# An antibody Fv against a DUF3791 domain-containing protein

The starting design was a 224-residue antibody Fv, modelled against a largely helical surface of the DUF3791 domain-containing protein from Cloacibacillus porcorum. Structures and binding outcomes alike were computed rather than measured.

Target: MKIGYNFYEINTHYEEAGGVDRLEKKAEFVSSCIEAYKVRHAMKGADAANMFEKEGVLDYLIDGYDVLHTQSLEYVIDEIELYLKKRGAVR

Starting design: VH: EVQLQQSGAELVKAGASVKLSCPASGLTSTKYWMHWVKQRPEQGLEWIGRIYPKDGDTKFDPKFQGKATITADTSSNTAYLQLSSLTSEDTAVYYCARTQSGSLAYWGQGTTLTVSS VL: DIQMTQSSSSFSVSLGDRVTITCKATEDVVFRLAWYQQKPGSAPRLLISGTSTLRTGVPSRFSGSGSGKDYTLSITSLQTEDVATYYCQQNLGVVSTFGGGTKLEIK

Backbone model:
């Protein structure tokens, strides 16, 4: 069961001036966030990944990569929760 | 390559309803949002709403609640905008647009709707 | 719902100018801000997503910046093909909204 995004999936969704290495780092970061979010919220299967794609969390993480990837994973998951609240995605 | 091929101009009488279509080609996934945008003559862009065709989840600007209905048919890769109780204020170009990276990367050419009295 | 304001509805510009178009949100939009160009008779064209990410094929003289409630689109060395109307859009909230547009006109 796929629980994160690989390099090919990120490359097909996003255009990236920083080249292949930067895309790979972003894909690794996104995958870590999906897994951590899934664990914190006890989500099943690919539900976290599907929600991240649908609700724009992928876009948020990619657009904010330069700042967010330097933070602890715990902090980033807190920021994702705040983002989802502002978007009205969580009930 | 994603292409959104909207139908041509519509002329419809006030009080009637119309259903505009946005057939898409080049889609390999159902994981995208389709949006509808209104532009009256010489005016700005107004966001109407969006639909996630995979699960039918739909959101609207409150200004269009009761006026607009958005649906999608995944078997034909077509999104629809239905406008009810048409008035002259509904005369506009209507665009469909599809997201990539959270923004409207692919736009249809627009359908001009003219509401006659 | 989040409202977007573009304070100038039009600018008179000259070729080669540096042009800055501003967009202000009523709430922090957390970089979920896009810029579109529209020429008469055509659909809008996405220029910039995520505040500053240039769409492939968009000339490098375009740039975007901003944070919180305040965002800008900049065009350096204006060209004739840049004469158009520019819209911002927030795509954070449940309801997405466009700014009112800023039209560039040649002096």
């Amino acid at each position: 069961m796929k629980i994160g995004y690989n390099f090919y999936e990120i490359n097909t969704h996003y255009e990236e001036a920083g080249g292949v290495d930067r895309l790979e780092k972003k894909a690794e970061f996104v995958s870590s966030c999906i897994e951590a979010y899934k664990v914190r919220h006890a989500m099943k299967g690919a539900d976290a990944a599907n929600m991240f794609e649908k609700e724009g969390v992928l876009d948020y993480l990619i657009d904010g990569y330069d700042v967010l990837h330097t933070q602890s994973l715990e902090y980033v998951i807190d920021e994702i929760e705040l983002y989802l609240k502002k978007r009205g995605a969580v009930r | 390559e994603v292409q959104l091929q909207q139908s041509g101009a519509e002329l419809v009488k006030a009080g009637a309803s119309v259903k505009l279509s946005c057939p898409a080609s080049g889609l390999t996934s159902t994981k995208y949002w389709m949006h509808w945008v209104k532009q009256r003559p010489e005016q700005g862009l107004e966001w109407i709403g969006r639909i996630y065709p995979k699960d039918g989840d739909t959101k609207f600007d409150p200004k269009f609640q009761g006026k607009a209905t958005i649906t999608a048919d995944t078997s034909s890769n077509t999104a629809y905008l239905q406008l009810s109780s048409l008035t002259s204020e509904d005369t506009a170009v209507y665009y469909c647009a599809r997201t990539q990276s959270g923004s409207l990367a692919y736009w249809g050419q627009g359908t001009t709707l003219t509401v006659s009295s | 719902d989040i409202q977007m304001t573009q304070s100038s509805s039009s600018f008179s510009v000259s070729l080669g100018d540096r042009v800055t178009i501003t967009c202000k949100a009523t709430e922090d939009v957390v970089f979920r801000l896009a810029w579109y160009q529209q020429k008469p008779g055509s659909a809008p064209r996405l220029l910039i997503s995520g505040t500053s990410t240039l769409r492939t094929g968009v000339p490098s003289r375009f740039s975007g910046s901003g944070s919180g409630k305040d965002y800008t689109l900049s065009i350096t060395s204006l060209q004739t093909e840049d004469v158009a109307t520019y819209y911002c859009q927030q795509n954070l909230g449940v309801v997405s909204t466009f700014g009112g547009g800023t039209k560039l006109e040649i002096k």

Binder residues carry H: for the heavy chain or L: for the light chain, and unprefixed residues belong to the target. Numbering runs sequentially along each chain and follows no antibody scheme.

The heavy chain enclosed Lys54, with H:Trp33 and H:Tyr52 lying against it and H:Asp55 and H:Asp57 pairing with its charge. H:Lys31 formed a salt bridge with Glu53, and CDR-H3 reached His13, Tyr14 and Asp59. The light chain covered Tyr60, Tyr83, Lys86 and Arg87 and touched Glu15. Each variant was built on and compared with the baseline, the best design up to that point.

## CDR-L3 and the charged patches at Lys54 and Asp59

Mutating L:valine 95 to proline yielded a tighter predicted binder. Neither residue held a lasting contact with the target, but elsewhere H:Lys59 settled against Gly88 and L:Glu27 formed a salt bridge with Lys86. Proline restricts the backbone, so it may have helped by shaping CDR-L3. This variant became the baseline.

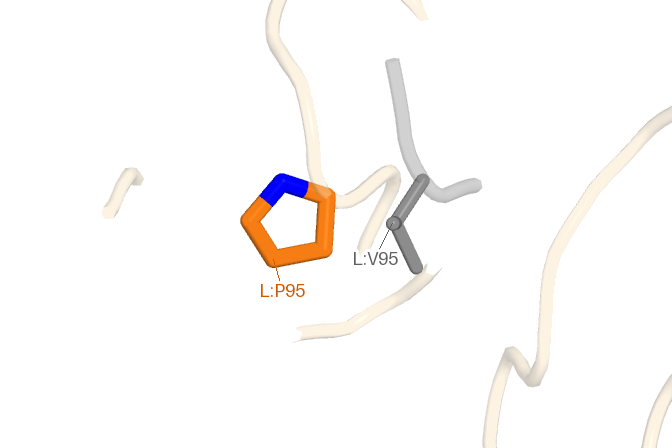
L:valine 95 to proline, with the old side chain gray and the new one orange; target residues, blue in the close-ups, are too distant to appear here. Only one of the repeated predictions is pictured each time, with dashes for its possible hydrogen bonds; the description keeps to bonds found in a majority of the models.

Against the baseline, H:aspartate 57 to tryptophan with L:arginine 32 to histidine lost heavily on predicted binding. H:Asp57 had paired with Lys54, and L:Arg32 had rested on Asp59 and Tyr83. The variant could not be placed reliably on the target, so its contacts were unknown. Both mutations removed a charge that complemented the nearby surface, and either could have been responsible.

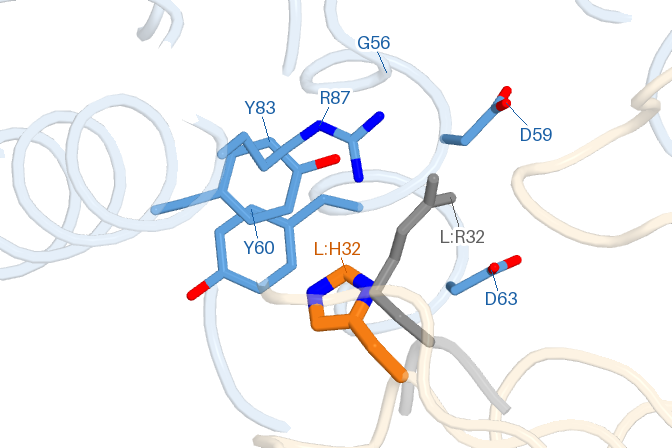
L:arginine 32 to histidine, shown with Asp59, Tyr60, Asp63, Tyr83 and Arg87.

The variant combining H:arginine 50 to tyrosine and H:glycine 102 to glutamine was impaired in computed binding. H:Tyr50 replaced a like-charge encounter with Arg87 by a hydrogen bond. However, H:Gln102 lay against Gly56 and Asp59 without the glycine's backbone hydrogen bond to Asp59, and L:Arg32 came off Tyr83. Crowding in CDR-H3 may have outweighed the relief of repulsion, though the effects were not separated.

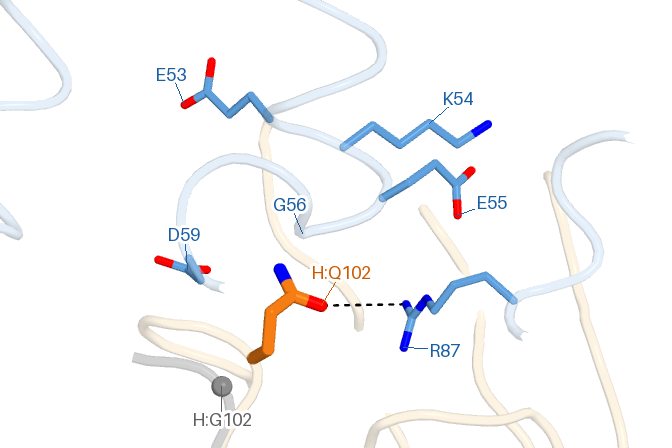
H:glycine 102 to glutamine, shown with Glu53 through Gly56, Asp59 and Arg87.

With H:aspartate 57 to tyrosine and L:asparagine 91 to lysine, predicted affinity fell sharply. No dependable model of the complex emerged. H:Tyr57 could not keep the salt bridge to Lys54, and L:Lys91 put a positive charge at a position whose backbone had bonded to the positive Arg87. Either was a plausible cause.

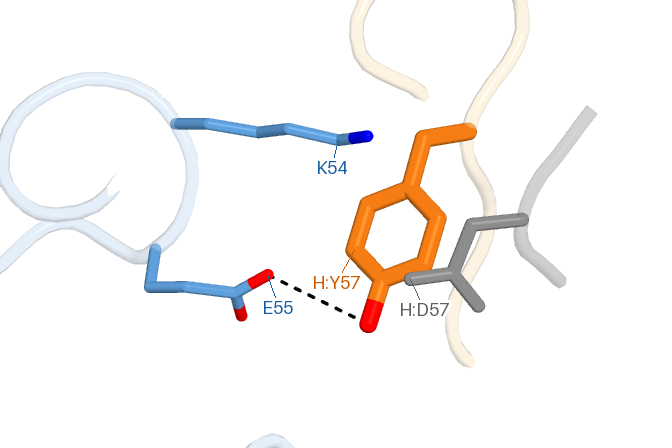
H:aspartate 57 to tyrosine, beside Lys54 and Glu55.

Following H:serine 101 to lysine and L:leucine 92 to glutamine, the modelled complex showed essentially unchanged binding. H:Ser101 had only grazed His13 and Asp59, whereas the lysine lay on Tyr14 and paired with Asp63. L:Gln92 kept the leucine's contact with Tyr83 but lost Lys86, while L:Phe31 gained Tyr60 and Tyr83. Gains and losses may have cancelled, and neither mutation was kept.

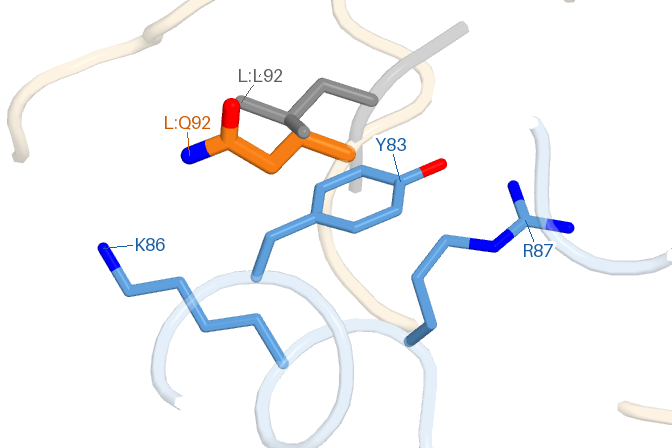
L:leucine 92 to glutamine, shown with Tyr83, Lys86 and Arg87.

Mutating H:tyrosine 52 to lysine and H:lysine 59 to arginine yielded a far looser predicted binder. H:Tyr52 had flanked Lys54 and H:Lys59 had touched Gly88, but the variant's placement was too uncertain to assign contacts. Putting a positive charge in place of a ring beside Lys54 seemed the likelier problem, although it was not tested alone.

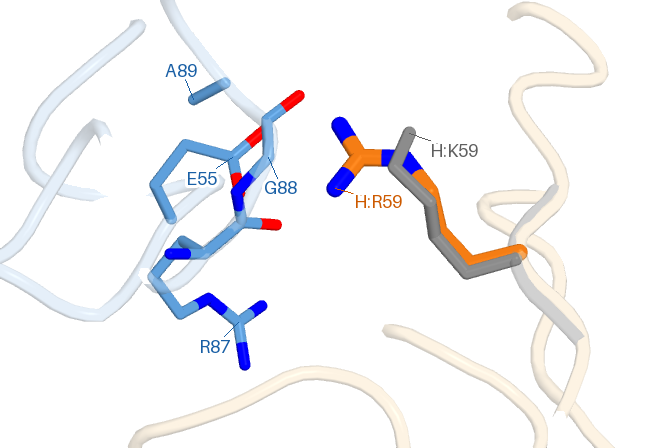
H:lysine 59 to arginine, with the variant laid onto the earlier design's pose near Glu55, Arg87, Gly88 and Ala89.

## CDR-L1 at Tyr60 and CDR-H2 at Lys54 and Gly88

Against the baseline, L:phenylalanine 31 to histidine roughly tied on predicted binding. The phenylalanine had rested on Gly64, and the histidine made no persistent contact. That packing apparently counted for little in this baseline, which retained the phenylalanine.

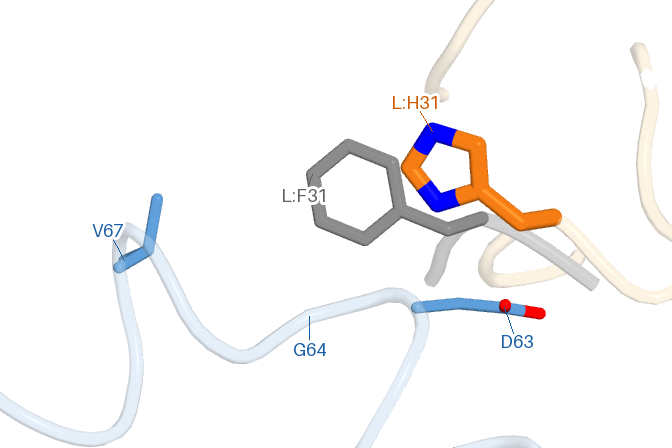
L:phenylalanine 31 to histidine, shown with Asp63, Gly64 and Val67.

The L:valine 30 to serine variant was improved in computed binding. Serine stayed against Tyr60, and its neighbours engaged further: the L:Asp28 backbone hydrogen-bonded to Lys86, L:Phe31 reached Tyr60, and L:Arg32 bonded to the Asp59 backbone. The smaller, unbranched side chain may have let CDR-L1 seat more closely. It joined L:Pro95 in the baseline.

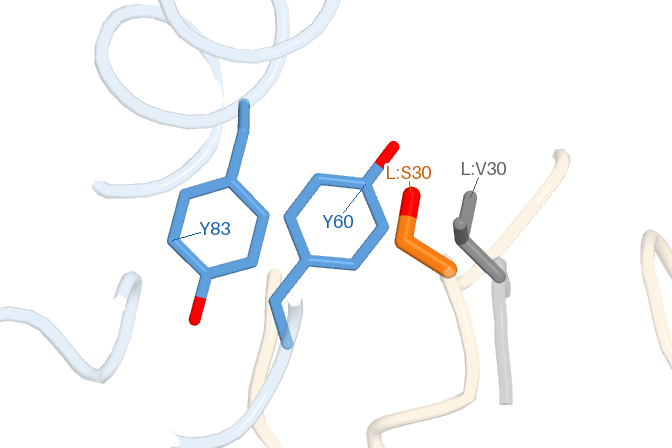
L:valine 30 to serine, beside Tyr60 and Tyr83.

With H:aspartate 55 to asparagine, predicted affinity dropped steeply. The salt bridge to Lys54 gave way to a glancing contact. H:Ser101 gained a hydrogen bond to the His13 backbone, but the links from H:Arg50 to Arg87, L:Asp28 to Lys86 and L:Phe31 to Tyr60 were lost. Because asparagine is nearly the same size as aspartate, this single mutation pointed to the negative charge as the important feature.

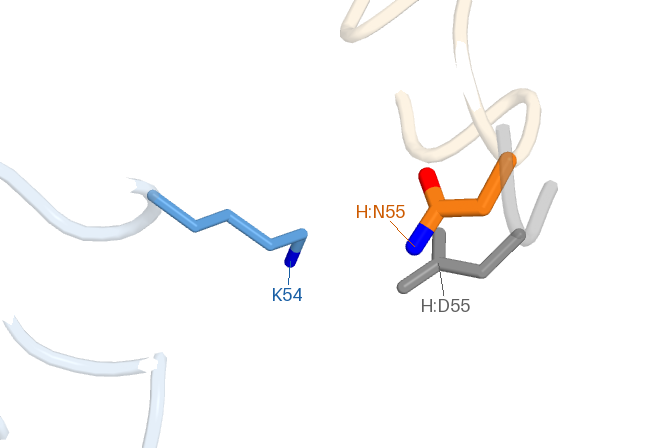
H:aspartate 55 to asparagine, beside Lys54.

Following H:lysine 59 to threonine and L:phenylalanine 31 to leucine, the modelled complex showed severely impaired binding. The old residues had covered Gly88 and the Tyr60–Gly64 patch respectively, and neither replacement stayed in touch with the target. Hydrogen bonds from H:Arg50, L:Asp28 and L:Arg32 also disappeared. New ones from H:Lys31 to Asn50 and from the L:Leu92 backbone to Arg87 apparently did not compensate.

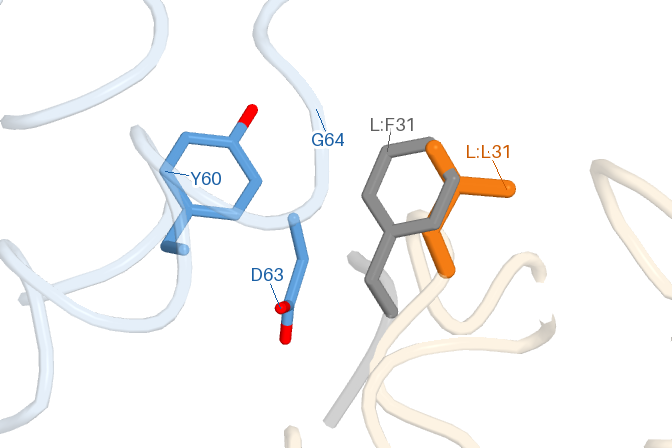
L:phenylalanine 31 to leucine, shown with Tyr60, Asp63 and Gly64.

Mutating H:lysine 59 to arginine and L:asparagine 91 to threonine yielded a looser predicted binder. H:Arg59 kept Gly88 and added contact with Ala89, a salt bridge to Glu55 and a hydrogen bond to the Arg87 backbone, but brought its charge near Lys54 and Arg87. L:Thr91 lost the backbone bond to Arg87, and CDR-L1 shed contacts with Tyr60 and Lys86. A richer network at one residue had not made a better modelled interface.

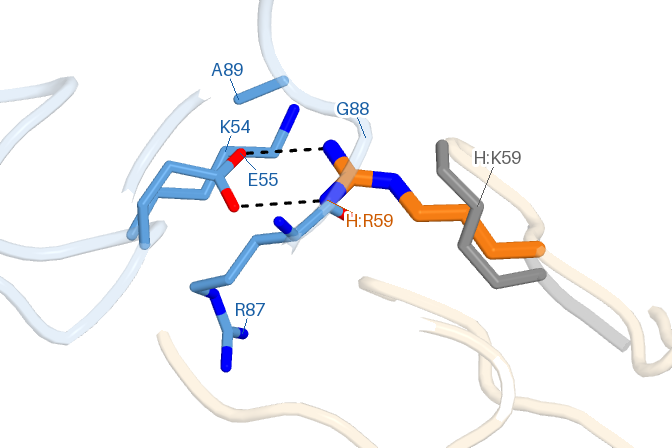
H:lysine 59 to arginine, shown with Lys54, Glu55, Arg87, Gly88 and Ala89.

Against the baseline, L:phenylalanine 31 to valine lost on predicted binding. Where the ring had spanned Tyr60 and Gly64, valine only brushed Asp63. L:Arg32 lost its bond to the Asp59 backbone, although L:Val94 gained a backbone bond with Lys86. Since histidine had been tolerated, a flat ring may suit this spot better than a branched side chain, though that earlier comparison used a different baseline.

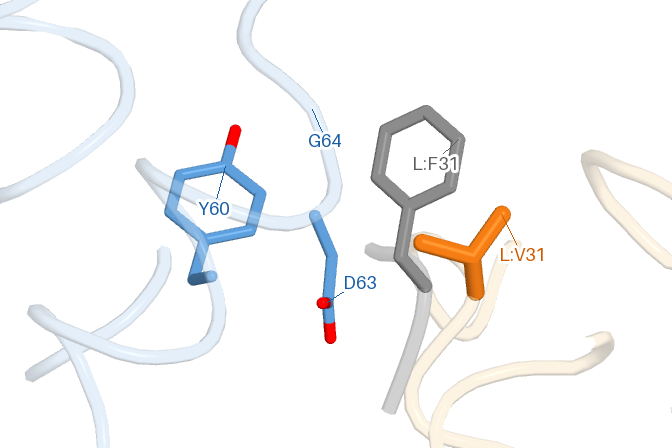
L:phenylalanine 31 to valine, shown with Tyr60, Asp63 and Gly64.

## The surface around Asp63, Tyr83 and Lys86

The variant combining H:threonine 99 to valine and L:arginine 32 to lysine was about unchanged in computed binding. Neither H:Thr99 nor H:Val99 steadily engaged the target. L:Lys32 kept Tyr83 but gave up the arginine's contacts with Asp59 and Tyr60 and its salt bridge to Asp63. The contacts did not explain the tie, and the baseline stood.

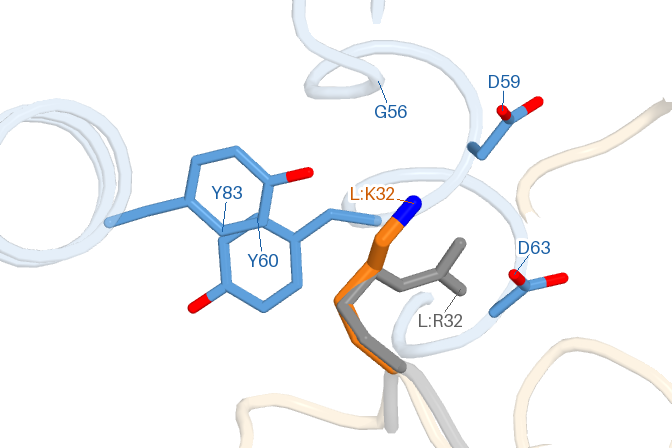
L:arginine 32 to lysine, shown with Gly56, Asp59, Tyr60, Asp63 and Tyr83.

With H:lysine 31 to glutamine and H:serine 101 to arginine, predicted affinity stayed roughly flat. H:Gln31 lost the salt bridge to Glu53. H:Arg101, replacing a serine that had hardly reached the target, lay on Tyr14 and paired with Asp63. The charge pairs may have traded evenly, or neither mattered much, and the variant was not carried forward.

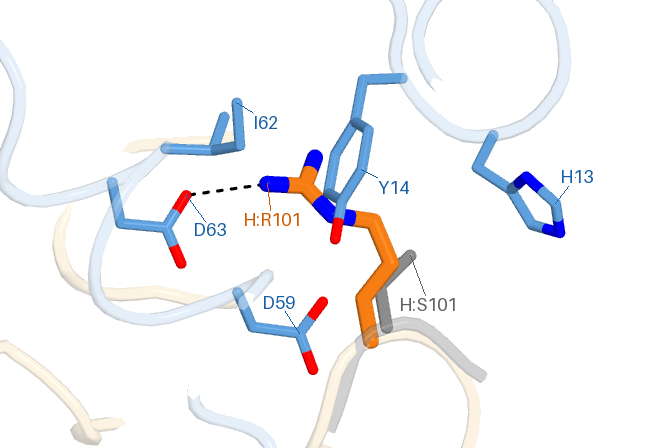
H:serine 101 to arginine, shown with His13, Tyr14, Asp59, Ile62 and Asp63.

Following L:leucine 92 to tyrosine and L:glycine 93 to alanine, the modelled complex showed improved binding. L:Tyr92 kept Tyr83 and Lys86, extended to Tyr60 and bonded to Arg87 through its backbone. L:Ala93 rested on Lys86, which glycine had only skimmed. Elsewhere, L:Phe31 exchanged Tyr60 for Val67, L:Arg32 lay against Asp63 and H:Ser101 bonded to His13, while H:Arg50 and L:Asp28 lost hydrogen bonds. Fuller coverage of the target's tyrosines and Lys86 probably helped, but the credit could not be divided. Both mutations entered the baseline.

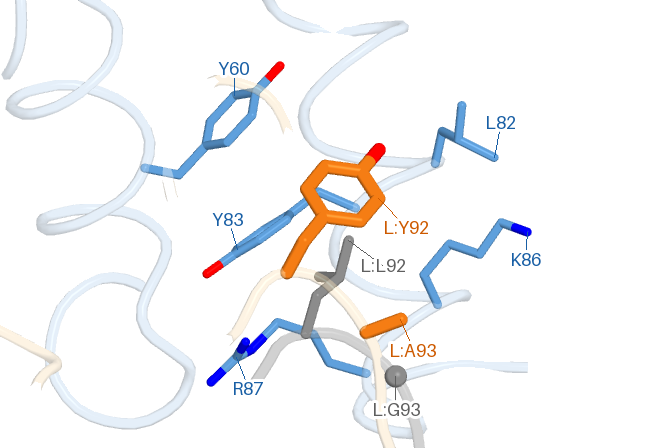
L:leucine 92 to tyrosine and L:glycine 93 to alanine, shown with Tyr60, Leu82, Tyr83, Lys86 and Arg87.

Mutating L:glycine 50 to aspartate yielded a looser predicted binder. This CDR-L2 glycine had scarcely met Asp63, whereas aspartate pressed a like charge against it. H:Ser101 lost His13 and Tyr14, and L:Ser30 lost Tyr60. Repulsion, perhaps together with the added bulk, probably shifted the binder.

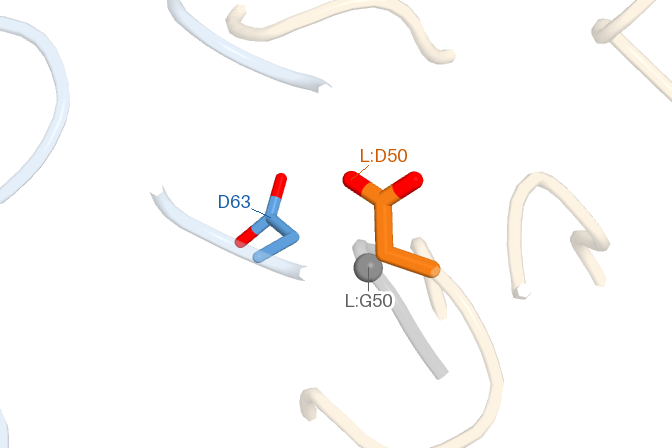
L:glycine 50 to aspartate, beside Asp63.

## The whole interface

The best design carried L:valine 30 to serine, L:leucine 92 to tyrosine, L:glycine 93 to alanine and L:valine 95 to proline, with the heavy chain unchanged. It was predicted to bind far better than the starting design, and its interface was modelled with confidence.

Final design: VH: EVQLQQSGAELVKAGASVKLSCPASGLTSTKYWMHWVKQRPEQGLEWIGRIYPKDGDTKFDPKFQGKATITADTSSNTAYLQLSSLTSEDTAVYYCARTQSGSLAYWGQGTTLTVSS VL: DIQMTQSSSSFSVSLGDRVTITCKATEDVSFRLAWYQQKPGSAPRLLISGTSTLRTGVPSRFSGSGSGKDYTLSITSLQTEDVATYYCQQNYAVPSTFGGGTKLEIK

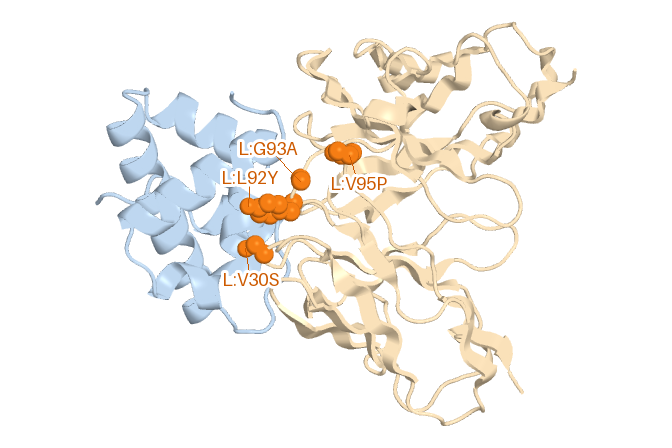
The whole final complex, with the target pale blue, the binder pale orange and the side chains that differ from the start as orange spheres.

On the heavy chain, the predictions favored an aromatic and acidic pocket around Lys54, formed by H:Trp33, H:Tyr52, H:Asp55 and H:Asp57. The evidence was clearest for the negative charge of H:Asp55. H:Tyr52 and H:Asp57 were changed only alongside other residues, always with large predicted losses, and H:Trp33 was never varied.

On the light chain, they favored close coverage of Tyr60, Tyr83, Lys86 and Arg87. That meant a small residue at L:30, a ring at L:31, tyrosine with alanine at L:92 and L:93, and a proline at L:95 that appeared to act indirectly. The best design also kept the backbone bond from L:Asn91 to Arg87 and a positive residue at L:32, facing Asp59 and Asp63.

The predictions argued against neutralizing the Lys54 pocket, placing an acid at L:50 beside Asp63, or using a branched aliphatic residue at L:31. Extra salt bridges from H:59 or H:101 brought no net gain in the combinations tried. The favored design kept the charge pairing at Lys54 and fitted the light-chain loops more closely to the target's helices.